The starting design is a 69-residue minibinder that lays two helices against the protein component of ribonuclease P from Buchnera aphidicola.

Target sequence: MIFENSNSLVKNTFSLQKKKKIINLVEFDYVFQQPKIVKNLYFTLFSRKNFLNYSRLGILVNKKNIKYAYCRNYIKRIIKEKFRIYQHQLLFLDFIIVVKKIIVFKKKKFIKNLEELWFFSYNFLLD

Starting design: DKEELEEELDELFDEFMDLIDIYVELQEEKEEAGSSSGSARLAREIQKVYREMRKVFQRIVEVYEKLNQ

Structure prediction before any mutation:
Amino acid sequence: MIFENSNSLVKNTFSLQKKKKIINLVEFDYVFQQPKIVKNLYFTLFSRKNFLNYSRLGILVNKKNIKYAYCRNYIKRIIKEKFRIYQHQLLFLDFIIVVKKIIVFKKKKFIKNLEELWFFSYNFLLD
Amino acid sequence: DKEELEEELDELFDEFMDLIDIYVELQEEKEEAGSSSGSARLAREIQKVYREMRKVFQRIVEVYEKLNQ
């Protein structure tokens, strides 16, 4: 039996899905004490450098902004997938991503806006 | 029961995200105010909103844990 430790980079995903653990109060307080706030068309990103050797991710998407559960689940899946792909460039960052109301969903535009957030986060690490 | 807790969770999450919007607006307003006495007032308002966010988040965690028992 072989264990892979790479899954720990997503273990603190903040989600209101019943099956997923959510960020505890300490991790929440840490980010919101001194967040870097970046906004674009689809997202508000709260981020803060951490002293871990991995990143943590919380995703906030509500019924008011995204009406249908299958849409919210699809959106969360895309965000988690992209986080997993870019995780090696995002070390030492905690993220809370808030999904805004989306009137017309276009996957390419959604992904572009999400990757834009990662680009800003990467530059934040270099500072 | 389970259905009531799920409805509460949806309402709590909507409240939480509304508070986040207010928090972001106040932070932007504070940055625009600079170092004036208006900035100090906004800092106090931000702390008030943050305390509300913590209360709501704590209740979200509690409801989620009950649903997963």
């Amino acid at each position: 039996m072989i264990f892979e430790n790479s899954n720990s980079l997503v273990k603190n995903t903040f989600s209101l899905q019943k099956k997923k653990k959510i960020i505890n109060l300490v991790e929440f307080d840490y980010v919101f004490q001194q967040p870097k706030i970046v906004k674009n068309l689809y997202f508000t990103l709260f981020s803060r450098k951490n002293f871990l050797n991995y990143s943590r991710l919380g995703i906030l998407v509500n019924k008011k902004n995204i009406k249908y559960a299958y849409c919210r689940n699809y959106i969360k899946r895309i965000i988690k997938e992209k986080f997993r792909i870019y995780q090696h460039q995002l070390l030492f960052l905690d993220f809370i991503i808030v999904v805004k109301k989306i009137i017309v969903f276009k996957k390419k535009k959604f992904i572009k806006n999400l990757e834009e957030l990662w680009f800003f986060s990467y530059n934040f690490l270099l500072d | 029961d389970k259905e009531e807790l799920e409805e509460e969770l949806d309402e709590l999450f909507d409240e939480f995200m509304d508070l986040i919007d207010i928090y972001v607006e106040l932070q932007e307003e504070k940055e625009e105010a600079g170092s004036s006495s208006g900035s100090a007032r906004l800092a106090r308002e931000i702390q008030k909103v943050y305390r509300e966010m913590r209360k709501v988040f704590q209740r979200i965690v509690e409801v989620y844990e009950k649903l997963n028992q």

Binder helix 1 crosses a hydrophobic patch formed by the target's Phe46, Leu60 and Val98, while its acidic side chains pair with target lysines around the edge. Helix 2 rests on the target helix carrying Leu25, Phe28, Asp29 and Phe32, and reaches the loop around Lys20.

All structures here, and every gain or loss in binding, come from computation and have not been checked by experiment. Each variant mutates the parent, the best design up to that point, and is compared with it.

## Variant 1: D14E and I20Y

In helix 1, Asp14 hydrogen-bonds to the target's Asn62, and Ile20 sits against its Phe46 and Val98. The double mutant ranks far worse, with no reliable binding mode. Tyrosine may be too bulky for the hydrophobic patch, or glutamate too long for the hydrogen bond; the two effects cannot be separated.

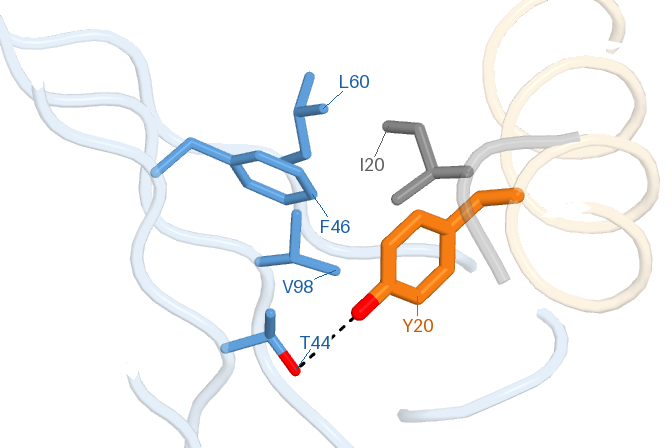
I20Y near Thr44, Phe46, Leu60 and Val98, with the old side chain gray, the new one orange and target residues blue. These views use one predicted model apiece and draw its polar contacts as dashes; the discussion ignores those that don't recur across predictions.

## Variant 2: V24W

Val24, one turn further along helix 1, touches the target's Phe46. Tryptophan here is predicted to weaken binding greatly, and the model cannot place the binder with confidence. The large indole ring probably does not fit where the helix lies close to the target's strands.

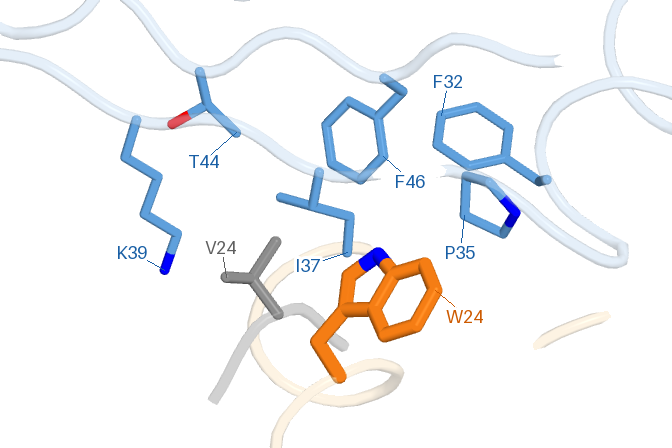
V24W with the target's Phe32, Ile37, Lys39 and Phe46.

## Variant 3: D14A

This mutation alone removes the carboxylate with which Asp14 hydrogen-bonds to the target's Asn62. The variant ranks worse and has no dependable docked structure. Alanine suits a helix well, so the loss more likely reflects the missing polar link to a lysine-rich target loop.

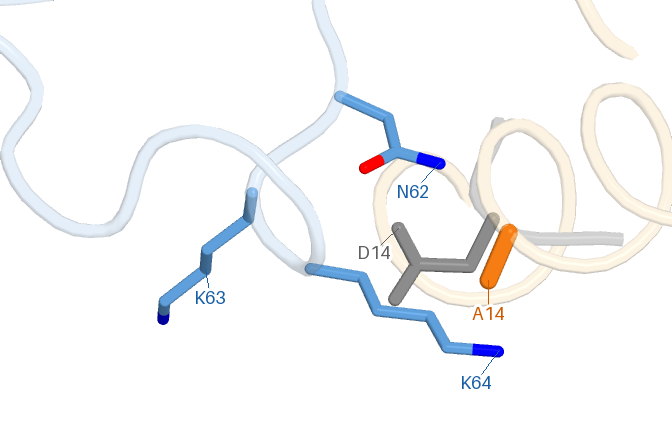
D14A beside the target's Asn62, Lys63 and Lys64.

## Variant 4: D18E and R54K

Asp18 in helix 1 forms a salt bridge with the target's Lys64. Arg54 in helix 2 forms one with its Asp29 and leans on Leu25. Swapping both leaves the ranking essentially unchanged, so the parent stays. Glu18 keeps its bridge, whereas Lys54 only grazes its partners. Preserving both charges may be enough at these positions.

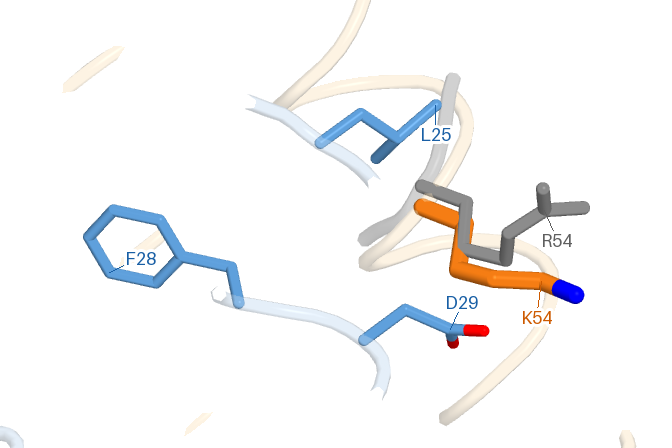
R54K near the target's Leu25, Phe28 and Asp29.

## Variant 5: D18Q and Y23V

Asp18 pairs with the target's Lys64, while Tyr23, also in helix 1, contacts its Phe32 and Phe46 and hydrogen-bonds to the Phe32 backbone. By the model, this variant is much less likely to bind. No convincing complex emerges. A charge and an aromatic ring with its hydroxyl disappear together, and either loss could be responsible.

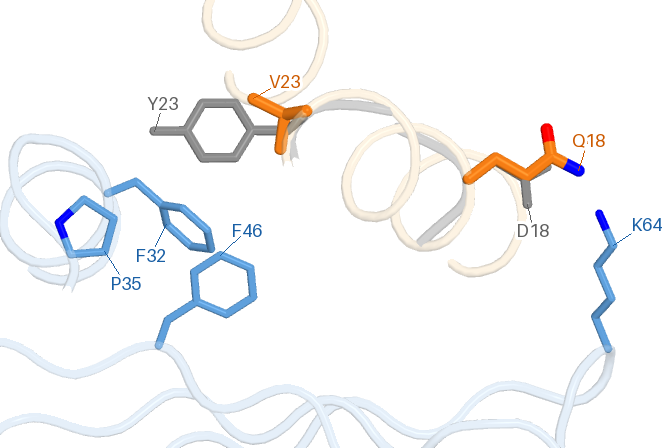
Y23V and D18Q laid onto the parent's pose, with the target's Phe32, Pro35, Phe46 and Lys64.

## Variant 6: V24M and F57L

Val24 meets the target's Phe46, and Phe57 in helix 2 nestles among its Ile23, Leu25 and Phe28. The pair ranks far worse, and the binder's placement becomes uncertain. Both replacements are hydrophobic, which suggests that shape matters too. Methionine may crowd position 24, or branched leucine may fit poorly at 57.

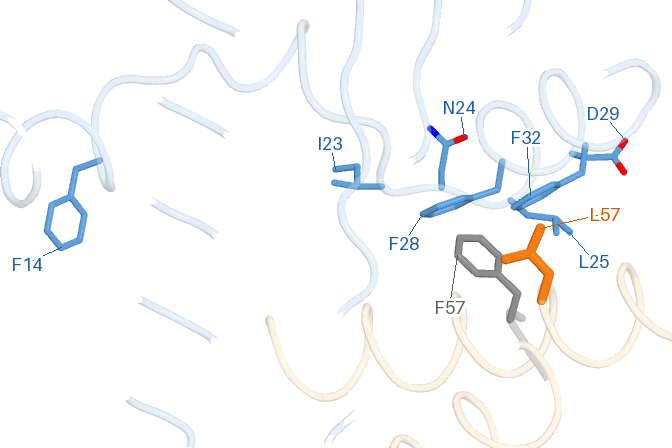
F57L among the target's Ile23, Leu25, Phe28 and Phe32.

## Variant 7: V24I and R54E

Here Val24, against the target's Phe46, gains a carbon, and Arg54, paired with its Asp29, reverses charge. The prediction is weaker binding. Ile24 reaches the target's Lys39 and Thr44 as well, but the binder shifts and helix 1 loses contacts with Leu60, Val61 and Val98. Glu54 lies near Asp29, so repulsion is a plausible cause, though the larger isoleucine may contribute.

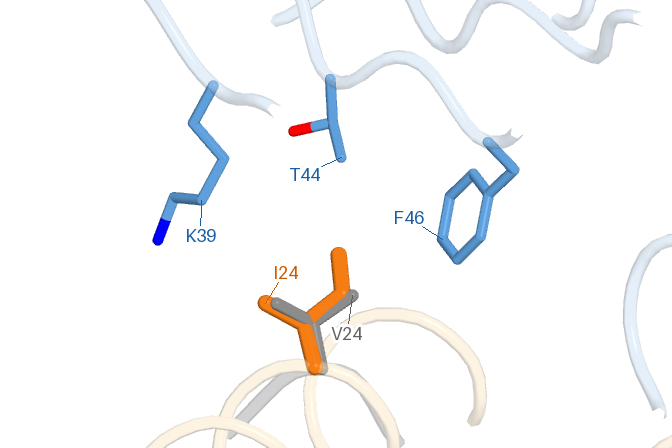
V24I against the target's Lys39, Thr44 and Phe46.

## Variant 8: R54K

The lysine substitution is now tested alone, replacing the arginine that contacts the target's Leu25 and Asp29. It ranks about level with the parent and is not kept. Lys54 hardly reaches either residue, but the binder's Gln58 picks up Leu25 and its Tyr50 adds a hydrogen bond to the Asp29 backbone. The salt bridge seems dispensable, perhaps because neighbors compensate.

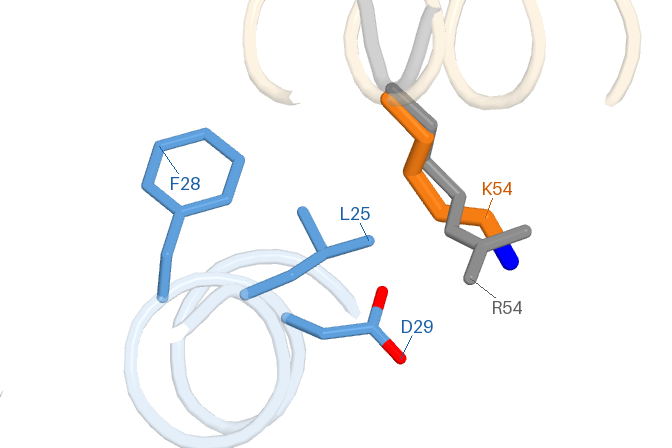
R54K alongside the target's Leu25, Phe28 and Asp29.

## Variant 9: L9F

Leu9, early in helix 1, only brushes the target's Leu16. With phenylalanine the design ranks better and becomes the new parent. Phe9 makes no persistent target contact, so direct packing does not explain the gain. Elsewhere, the binder's Met17 trades the target's Val61 for Val98, and its Glu28 rests against Lys39. The ring may subtly change how the helices sit.

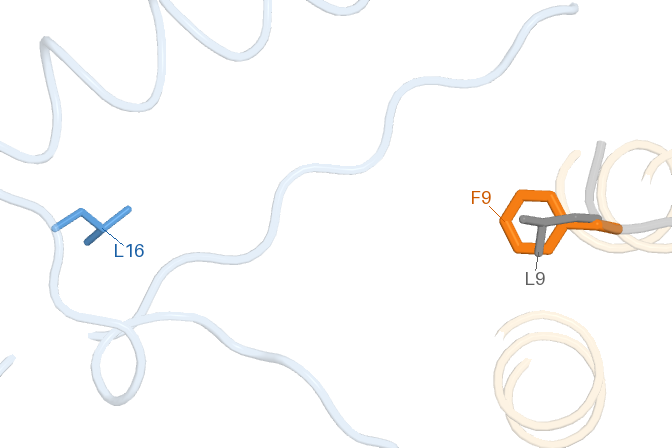
L9F near the target's Leu16.

## Variant 10: V24E and Y50N

In the new parent, Val24 touches the target's Ile37, Lys39 and Phe46. Tyr50 in helix 2 hydrogen-bonds to its Asp29 and lies against Phe32 and Gln33. Mutating both is predicted to weaken binding sharply. Glu24 gains a salt bridge to Lys39 but leaves Phe46, Asn50 only hydrogen-bonds to the Phe32 backbone, and the binder moves. The new polar links apparently cannot repay the lost packing.

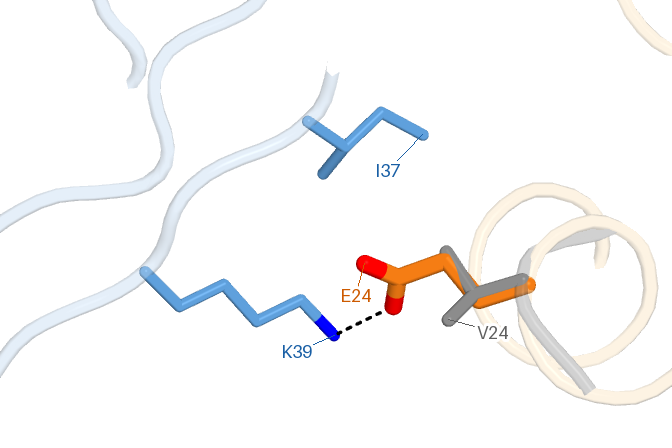
V24E with the target's Ile37 and Lys39, the old binder laid onto the new pose.

## Variant 11: F13W

Phe13 of helix 1 now lies along the target's Leu60, Val61 and Asn62. Enlarging it to tryptophan makes the design much less likely to bind, by the model, and no trustworthy pose remains. There is probably too little room here for a fused ring.

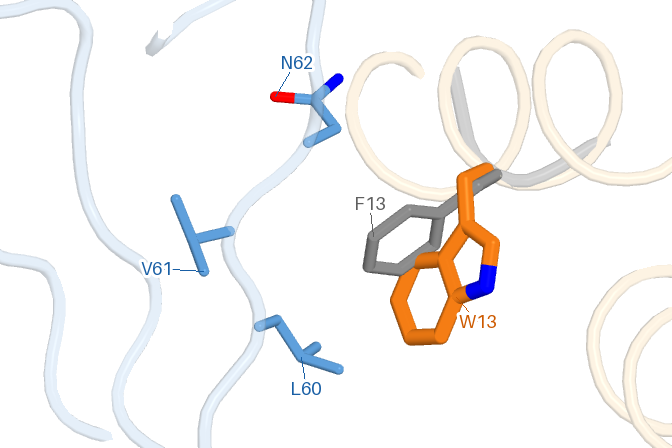
F13W laid onto the parent's pose, beside the target's Leu60, Val61 and Asn62.

## Variant 12: Y23W

Tyr23 hydrogen-bonds to the backbone of the target's Phe32 and touches its Phe46. Tryptophan makes no appreciable difference to the ranking, and tyrosine is retained. Trp23 gives up the hydrogen bond but contacts Phe32, Pro35 and Phe46. Broader packing may offset that loss at a site with room for a large ring.

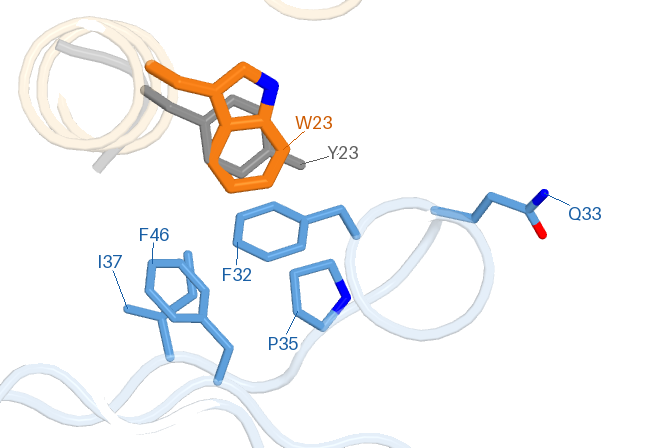
Y23W among the target's Phe32, Pro35 and Phe46.

## Variant 13: D14Y and E28K

Both mutations replace acids in helix 1: Asp14, bonded to the target's Asn62, and Glu28, paired with its Lys39. The result ranks far worse, without a credible binding arrangement. Lys28 would face a like charge, and Tyr14 lacks the carboxylate that alanine also removed. Either could hurt on this basic surface.

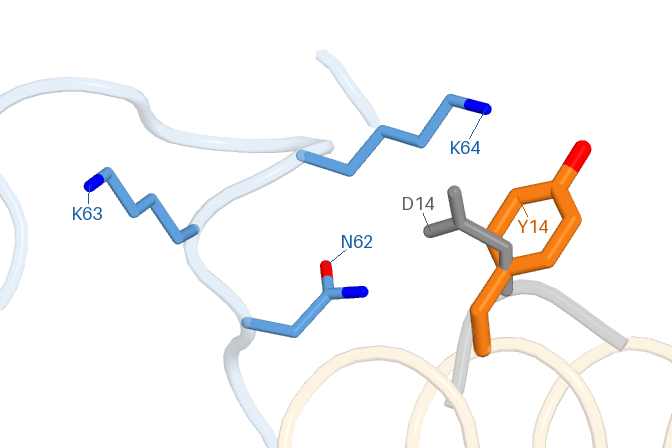
D14Y next to the target's Asn62, Lys63 and Lys64.

## Variant 14: V24I and Y50H

Val24 contacts the target's Ile37, Lys39 and Phe46, while Tyr50 engages its Asp29, Phe32 and Gln33. Predicted binding is much weaker with these two mutations. His50 keeps the packing but hydrogen-bonds to the Phe32 backbone in place of Asp29. The binder's Ile24 and Gln27 both lose touch with Ile37. Small misfits at either position could account for the drop.

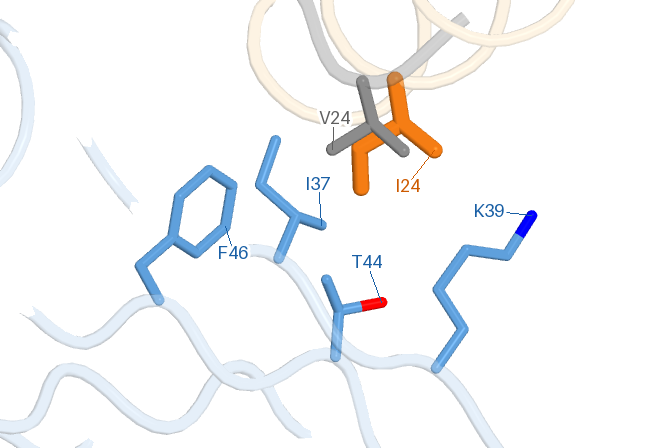
V24I with the target's Ile37, Lys39, Thr44 and Phe46.

## Variant 15: F57M and Y64S

In helix 2, Phe57 rests on the target's Leu25 and Phe28. Tyr64, which originally lay along the Gln17 to Lys20 loop of the target, has no lasting contact in this parent. The variant ranks better, and both mutations carry forward. Met57 keeps the same partners and Ser64 makes no stable contact, so the contacts offer no clear explanation. Flexible methionine may fit more comfortably, or shedding an unused ring may help.

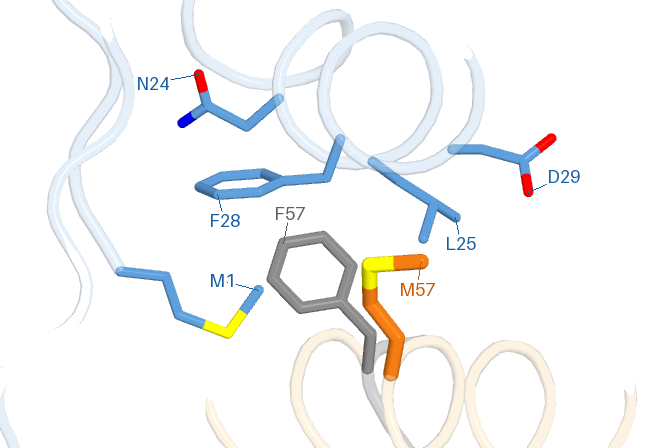
F57M near the target's Leu25, Phe28 and Asp29.

## Variant 16: D10R and M17Y

In helix 1, Asp10 forms a salt bridge with the target's Lys63, and Met17 touches its Leu60, Asn62 and Val98. By the model, binding becomes far less likely. Arg10 finds no steady partner, Tyr17 keeps only Leu60, and the binder shifts, pulling its Phe13 off the target's Leu60 to Asn62 stretch. Charge repulsion or a poorly accommodated hydroxyl could be the cause.

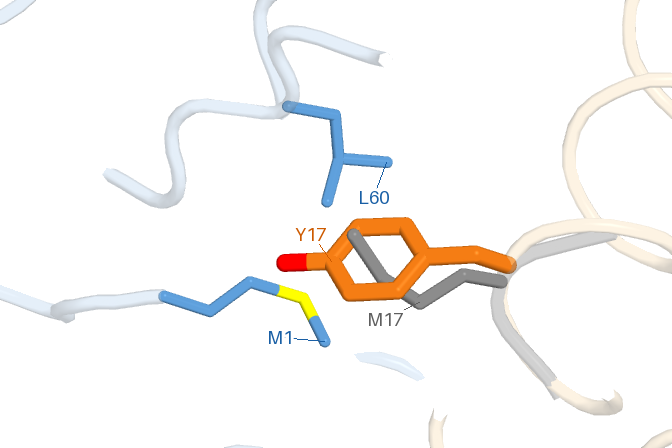
M17Y with the target's Met1 and Leu60, the old binder laid onto the new pose.

## Variant 17: D10G and M17V

The same positions now receive smaller residues, replacing the Asp10 that pairs with the target's Lys63 and the Met17 that spans its Leu60, Asn62 and Val98. This combination ranks worse. Gly10 loses the salt bridge, and Val17 reaches only Asn62. Lost attraction and thinner packing may both matter, and glycine also tends to destabilize helices.

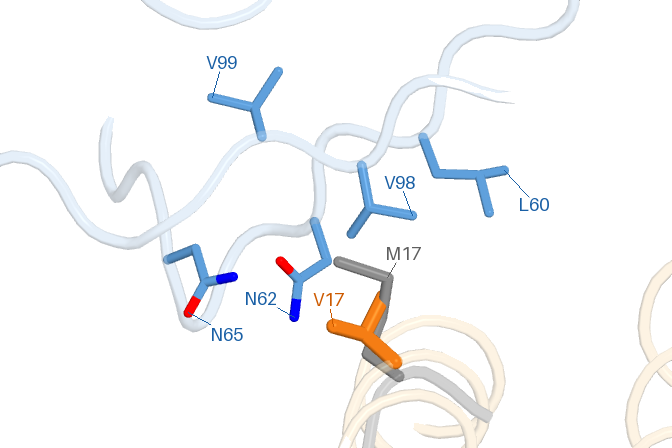
M17V near the target's Leu60, Asn62 and Val98.

## Variant 18: M17F and Q27H

Met17 again starts against the target's Leu60, Asn62 and Val98, and Gln27, late in helix 1, touches its Ile37. Together the mutations are predicted to strengthen binding, and both are kept. Phe17 holds methionine's contacts and adds Val61, while His27 adds Pro35. The binder's Asp14 gains a salt bridge to Lys64, although its Phe13 leaves the Leu60 to Asn62 stretch. Fuller packing by either ring may explain the gain.

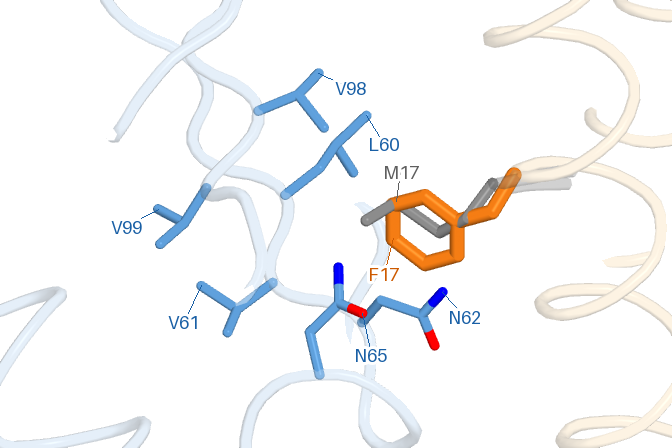
M17F against the target's Leu60, Val61, Asn62 and Val98.

## The final design and what the target favors

Variant 18 is the best design overall, carrying L9F, M17F, Q27H, F57M and Y64S. It ranks far better than the start, and its interface is modelled with confidence.

Final design: DKEELEEEFDELFDEFFDLIDIYVELHEEKEEAGSSSGSARLAREIQKVYREMRKVMQRIVEVSEKLNQ

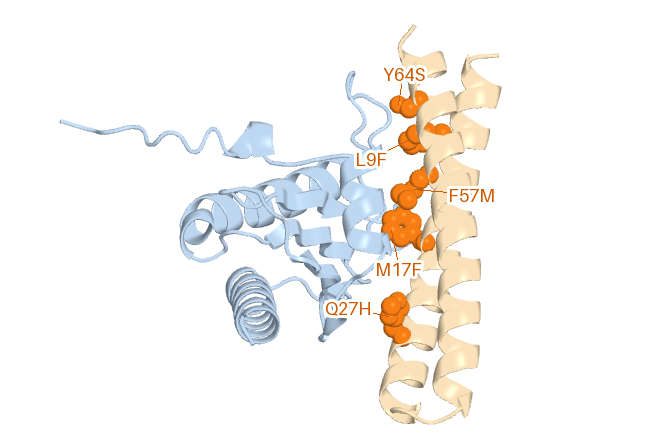
The final complex, with the target pale blue, the binder pale orange and side chains that differ from the start as orange spheres.

The predictions favor a closely fitted hydrophobic center on helix 1. That means phenylalanine at 17 over the target's Leu60 and Val98, isoleucine at 20 and compact valine at 24 against its Phe46, and an aromatic residue at 23 near its Phe32 and Pro35. Phenylalanine at 9 helps and ends up against the target's Lys18, while histidine at 27 meets its Pro35 and Ile37. On helix 2, the favored design has tyrosine at 50 and methionine at 57, covering the target's Leu25, Asp29 and Phe32, with arginine or lysine at 54.

Around this center, the predictions favor acids at binder positions 10, 14 and 28, facing the target's Lys18, Lys63, Lys64 and Lys39. They argue most directly against tryptophan at 13 or 24 and against removing the acid at 14. Evidence from paired mutations also cautions against reversing charges at 10, 28 or 54, shrinking 17 or 23, and replacing Tyr50 with a smaller polar residue.